How can a small helical protein grip a surface where greasy side chains lie among charged groups and exposed backbone? That is the problem posed by this site on deoxyuridine 5'-triphosphate nucleotidohydrolase from ray-finned fish (Actinopteri), approached here with a 66-residue minibinder. All structures and outcomes below are computed predictions, untested in the laboratory.

Target sequence: MEGKGFITRQKGDASHTVSEAVGGIANSPSKRLRTETDPVPVKSILKFAKLSENATVPTKGSVRAAGYDLYSAYDYSIAPLDKVIVKTDIQIAVPAGCYGRVAPRSGLAAKHFIDVGAGVVDEDYRGNVGVVLFNFSKDTFEVKKGDRVAQLICEKICYPELEQLDTLDETVRGDGGFGSTGRN

Starting binder: DEDEREWLEDNLEFLQQMYARLEEEEEEDDDDDDRQFLQWLMRKIRRMMRIARRLLDEIDEEEDNQ

Predicted structure:
């Protein structure tokens, strides 16, 4: 009869503009959408745009790097125990269901006593992505246009609704004991 | 390295002095947002002091192993 994968070519114009196709009836036409019989892994895409000519395209150090390097769009000097907000002049759109975490790149703290302030780029934020740098050394730290100052990591999250209860159930971890079971 | 040790010792002293100043400023500040920022900053400075002490210990260990 009708196949379960028969989603009437709900979308692709080409799905049934090819009406002269052989009447291979069982051909489950409608269900035979390009995405059903052999699911292709969904690629997540980090979209970005430059807000000025001073921006540097985010890059990955390797295919498996956790995040994209972010670059300063301008020069900055950071006096001891002072901070700056480094503009990247990049706007981003993280994949649906994610937020963007502005995270440290290795070496800044241990070699220069520079710390990156924690940053959350919400899924719907379209402003200039900024990087907060704090200087914990006794020497002024110079940031030059084009310097790598942080990395951006896209992290999947959930958006739960808040529910208040009078108390919570116990868990396996509780205060050190076992409770209900969970996978992972 | 004697130059690296001296830099680390100077930076540790700098951080200790700044911590003390921030502590004094925090006690006098009535604004909750300002106090929260000062407390955050002091926590970061304590972390940096720990890093500096660890690096100094590593230098001492290298010298003892010579």
């Amino acid at each position: 009869m009708e196949g379960k994968g028969f989603i009437t070519r709900q979308k692709g114009d080409a799905s049934h503009t090819v009406s002269e196709a052989v009447g291979g009836i069982a051909n489950s036409p409608s269900k035979r959408l390009r995405t059903e019989t052999d699911p292709v892994p969904v690629k997540s895409i980090l979209k970005f745009a430059k807000l000025s000519e001073n921006a540097t395209v985010p890059t990955k150090g390797s295919v498996r790097a956790a995040g994209y390097d972010l670059y300063s769009a301008y020069d900055y000097s950071i006096a001891p125990l002072d901070k700056v907000i480094v503009k990247t002049d990049i706007q981003i759109a993280v994949p649906a269901g994610c937020y963007g975490r502005v995270a440290p790149r290795s070496g800044l703290a241990a070699k220069h006593f520079i710390d990156v302030g924690a940053g959350v780029v919400d899924e719907d934020y379209r402003g200039n992505v900024g990087v907060v740098l704090f200087n914990f050394s006794k020497d002024t730290f110079e940031v030059k246009k084009g310097d790598r100052v942080a990395q951006l990591i896209c992290e999947k999250i959930c958006y739960p609704e808040l529910e208040q209860l009078d108390t919570l159930d116990e868990t396996v971890r509780g205060d050190g004991g076992f409770g209900s079971t969970g996978r992972n | 390295d004697e130059d690296e040790r001296e830099w680390l010792e100077d930076n540790l002293e700098f951080l200790q002095q700044m911590y003390a100043r921030l502590e004094e400023e925090e006690e006098e500040d009535d604004d909750d947002d300002d106090r929260q920022f000062l407390q955050w900053l002091m926590r970061k400075i304590r972390r940096m002091m720990r890093i500096a002490r660890r690096l100094l210990d590593e230098i001492d260990e290298e010298e003892d192993n010579q």

Every substitution is in the binder, and each variant is made from, and compared with, the best design so far.

Q: What happens when Asn11Tyr and Phe14Leu are made together in helix 1?

A: The variant scores far below the starting design. Binder Asn11 originally rests against target Ser137 and hydrogen-bonds to the backbone of target Lys138, while binder Phe14 covers target Pro80, Leu81, Ser137 and Lys138. The variant cannot be placed reliably. Losing either the compact amide or the broad ring could be responsible.

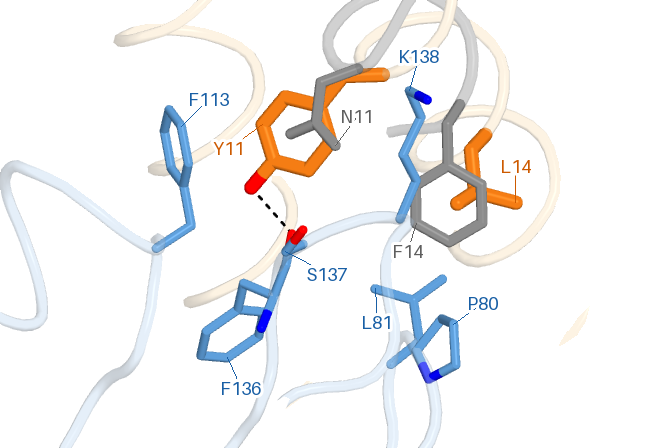
Asn11Tyr and Phe14Leu near target Pro80, Leu81, Ser137 and Lys138, with old side chains gray, new ones orange and target residues blue. Dashes in these pictures mark polar contacts in a single prediction; the text goes by what most predictions agree on, which may be fewer bonds.

Q: How does Phe14His fare alone?

A: It scores below the start, and its position on the target is uncertain. Histidine is aromatic too, but smaller and more polar, so it probably makes a poorer partner for the target's nonpolar Pro80 and Leu81.

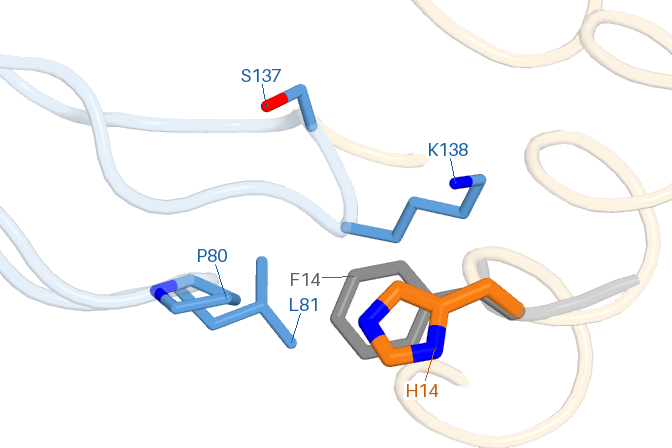
Phe14His, laid onto the earlier design's pose, beside target Pro80, Leu81, Ser137 and Lys138.

Q: What about Asn11Ser in helix 1 with Met48Leu in helix 2?

A: This pair also scores below the start. Binder Met48 lies against target Phe113, Asp115 and Phe136, but no dependable arrangement emerges for the variant. Both replacements are shorter and may fall short of their partners, although their effects cannot be separated.

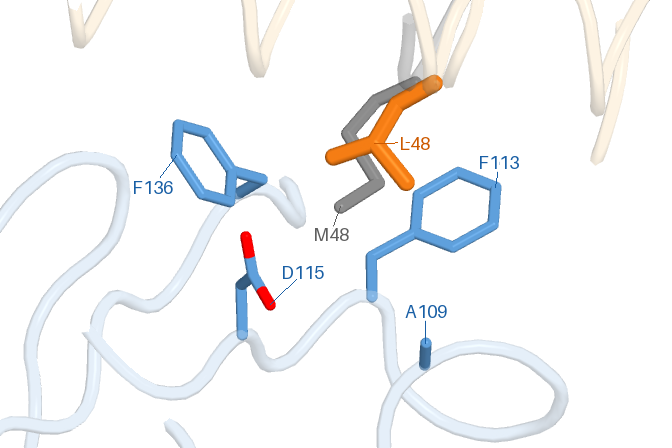
Met48Leu with target Ala109, Phe113, Asp115 and Phe136.

Q: What do Trp7Leu and Leu8Val do, early in helix 1?

A: The result is about level with the start, so neither is kept. Binder Trp7 touches target Phe113, Ser137 and Lys138 and hydrogen-bonds to target Asp139, whereas leucine finds no lasting partner. Position 8 grazes target Phe113 either way. Binder Asn11 gains contact with that ring, and binder Asp10 loses target Lys138. The tryptophan's contacts appear dispensable in this setting.

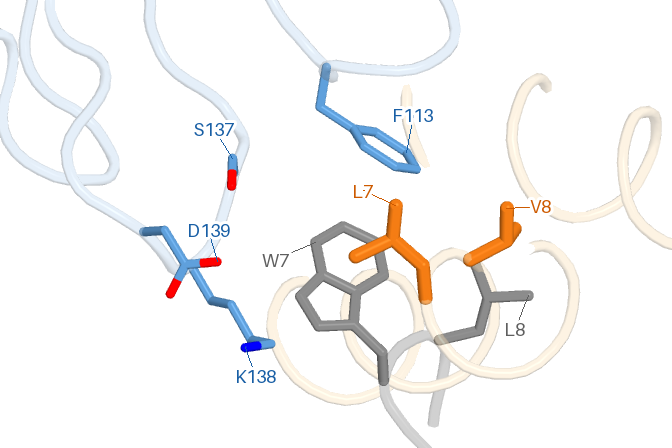
Trp7Leu and Leu8Val near target Phe113, Ser137, Lys138 and Asp139.

Q: How does helix 2 respond to Phe37Leu and Lys44Glu?

A: The variant scores about the same as the start and is set aside. Position 37 loses its contact with target Phe134. Position 44 still meets target Phe136, but trades a salt bridge with target Asp115 for two neighboring negative charges. The contacts do not explain why this costs so little.

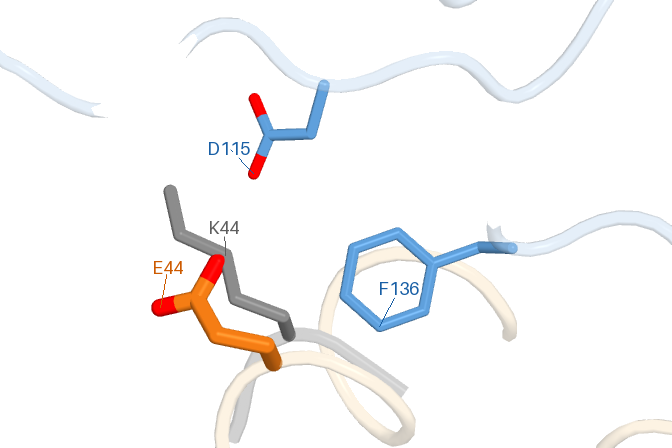
Lys44Glu beside target Asp115 and Phe136.

Q: What follows from Leu15Ala in helix 1?

A: It scores below the start. Binder Leu15 only brushes target Phe113 and Phe136, and the alanine variant has no reliable placement. Direct contact explains little here; perhaps leucine supports the neighboring side chains or the packing between the binder's helices.

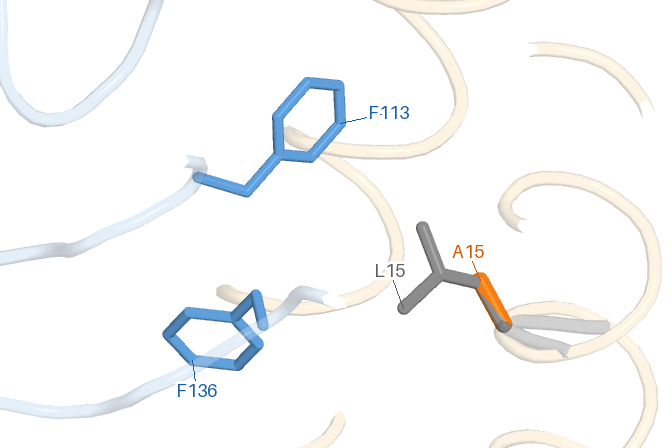
Leu15Ala, overlaid on the earlier design's pose, with target Phe113 and Phe136.

Q: What does Met48Phe do in helix 2?

A: This variant scores far above the start and becomes the best design so far. Phenylalanine keeps methionine's contacts with target Phe113, Asp115 and Phe136 and also reaches target Ala109. Binder Asn11 gains contact with target Phe113 as well. A broad, rigid ring plausibly fills the space by the two target phenylalanines more completely than a flexible chain does.

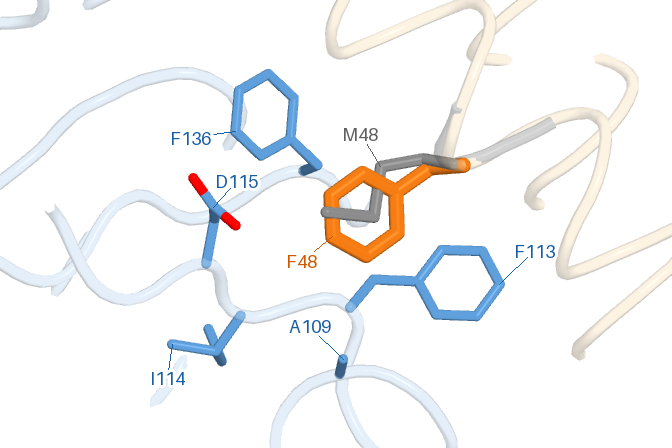
Met48Phe, with the old binder laid onto the new pose, among target Ala109, Phe113, Asp115 and Phe136.

Q: With Phe48 in place, how do Asn11Asp and Leu41Ala fare?

A: Together they score far below the best design so far, leaving no trustworthy model of the complex. Aspartate lacks the amide with which asparagine can donate a hydrogen bond to the backbone of target Lys138. In helix 2, alanine removes most of a side chain that leans on target Phe136. Either loss could matter.

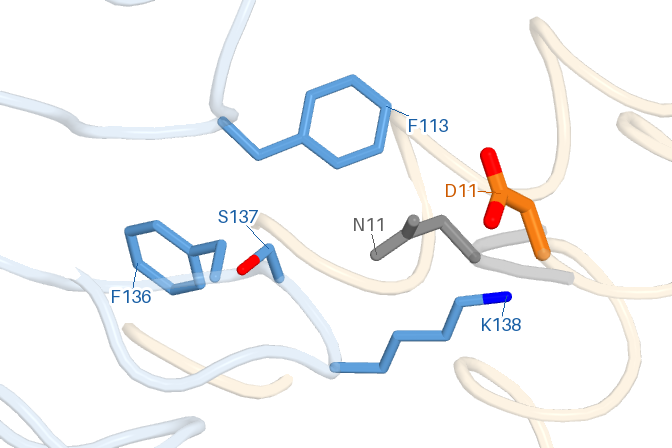
Asn11Asp near target Phe113, Phe136, Ser137 and Lys138.

Q: What comes of Asp10Glu and Met18Ser, both in helix 1?

A: The pair scores above the best design so far, and both are carried forward. Binder Glu10 still lies against target Lys138 and now forms a salt bridge with it, probably thanks to its extra methylene. Serine keeps only a trace of methionine's contact with target Leu81. The charge pair is a plausible source of the gain, but neither substitution is tested alone.

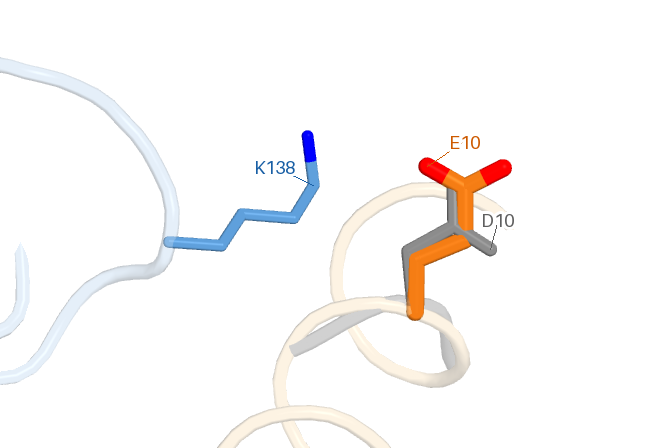
Asp10Glu beside target Lys138.

Q: What if Ser18Asn is combined with Lys44Phe?

A: The variant scores below the best design so far. Binder Asn18 makes fuller contact with target Leu81, and binder Phe44 touches target Asp115 and Phe136 without the salt bridge. Since the Lys44Glu variant tolerates losing that bridge, a likelier cause is a bulky ring against the carboxylate, or a polar amide against leucine.

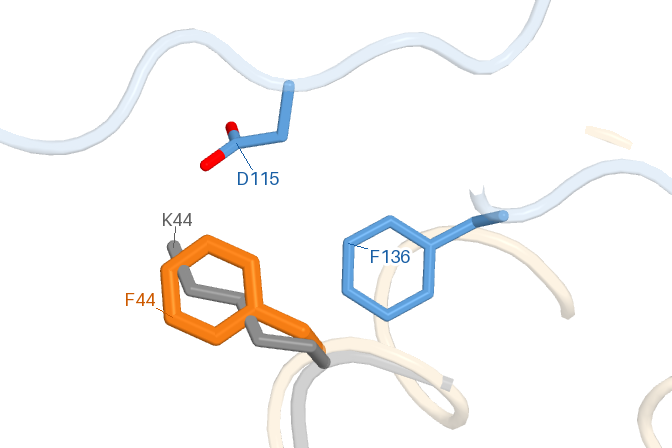
Lys44Phe with target Asp115 and Phe136.

Q: How do two valines, Asn11Val and Ile45Val, compare?

A: They score far below the best design so far. Binder Val11 touches target Phe113 and Lys138 but cannot make asparagine's hydrogen bonds, which in the current design reach the backbone of both target Phe136 and Lys138. In helix 2, Val45 keeps target Phe136 but loses target Leu81. A new contact between binder Leu55 and target Phe113 apparently fails to offset these losses.

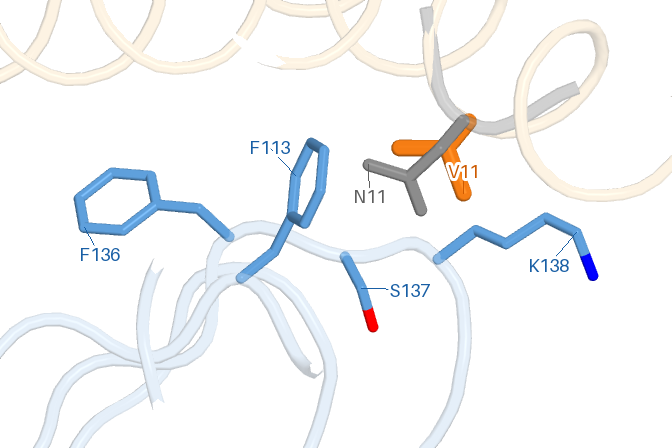
Asn11Val near target Phe113, Phe136, Ser137 and Lys138.

Q: What is the effect of Glu27Ala in helix 1?

A: It scores on a par with the best design so far and is not kept. Neither side chain has a lasting contact with the target, which probably explains the indifference.

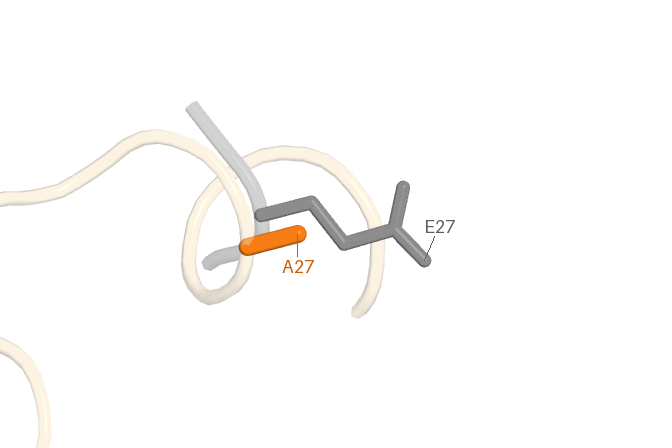
Glu27Ala, with no target residue close enough to draw.

Q: What happens with Phe14Gln and Phe48Leu, one in each helix?

A: The combination scores far below the best design so far and cannot be positioned with confidence. It removes one ring from target Pro80 and Leu81 and another from target Phe113 and Phe136. Earlier single substitutions favor phenylalanine at each position, so both changes may contribute.

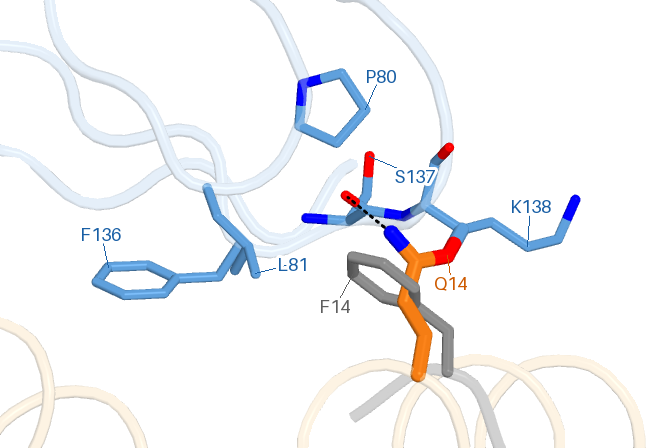
Phe14Gln near target Pro80, Leu81, Ser137 and Lys138.

Q: And Leu41Asn with Ile45Asp in helix 2?

A: This variant scores far below the best design so far, again with uncertain placement. Both original side chains sit against target Phe136, and binder Ile45 also meets target Leu81. An amide and a carboxylate would presumably give up water there without finding polar partners.

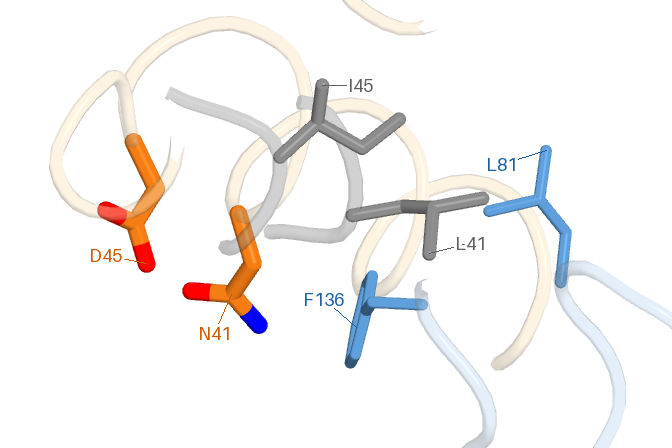
Leu41Asn and Ile45Asp, laid onto the earlier design's pose, by target Leu81 and Phe136.

Q: How does Phe48Leu fare alongside Leu55Ile, farther along helix 2?

A: The pair scores far below the best design so far. Binder Leu48 retains target Phe113 and Phe136 but loses target Ala109 and Asp115, while position 55 remains marginal. Binder Ile45, Arg47 and Ile51 lose target Leu81, Asp115 and Phe113, respectively, although binder Trp7 gains target His112. The missing ring is the likelier cause, but it is not isolated here.

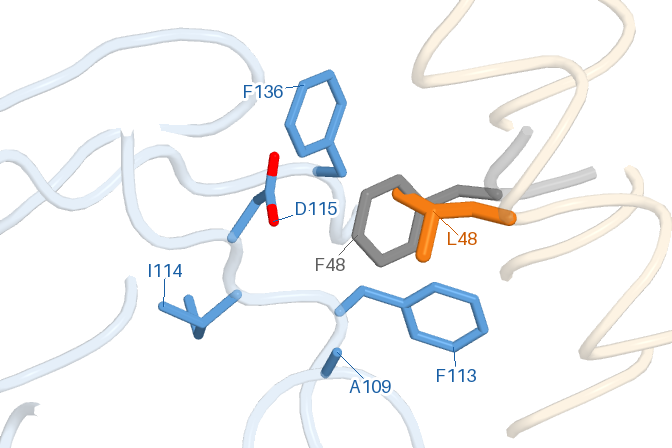
Phe48Leu among target Ala109, Phe113, Asp115 and Phe136.

Q: What does Ile51Leu do in helix 2?

A: It scores about level with the best design so far and is not adopted. Either isomer covers target Phe113. The salt bridge from binder Arg47 to target Asp115 disappears, suggesting that it contributes little.

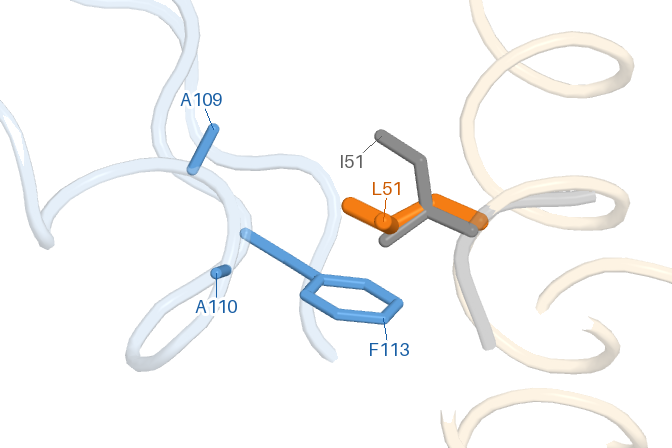
Ile51Leu near target Ala109, Ala110 and Phe113.

The best design overall carries Asp10Glu, Met18Ser and Met48Phe. It scores far above the start, and its interface is predicted with confidence.

Final binder: DEDEREWLEENLEFLQQSYARLEEEEEEDDDDDDRQFLQWLMRKIRRFMRIARRLLDEIDEEEDNQ

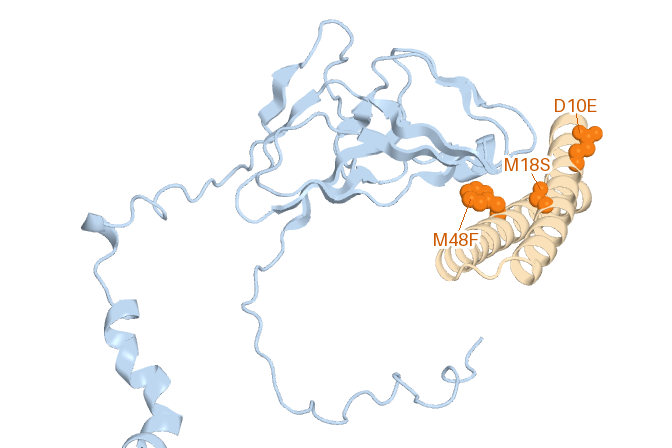
The final complex, with the target pale blue, the binder pale orange and side chains that differ from the start as orange spheres.

For this target, the predictions favor a nonpolar core built around two binder phenylalanines: Phe48 against target Ala109, Phe113 and Phe136, and Phe14 over target Pro80 and Leu81. Leucine is preferred to alanine at binder position 15. Paired substitutions also support keeping binder Leu41 and Ile45 against target Phe136, and binder Asn11 for its hydrogen bonds to the target backbone. Binder Glu10, which pairs with target Lys138, is favored together with a small serine at position 18.

Binder positions 7, 8, 27, 37 and 51 tolerate the substitutions tried, and the salt bridges to target Asp115 appear optional. The predictions argue against shrinking the core side chains, making them polar or replacing the amide at position 11, and, less certainly, against a bulky ring at position 44.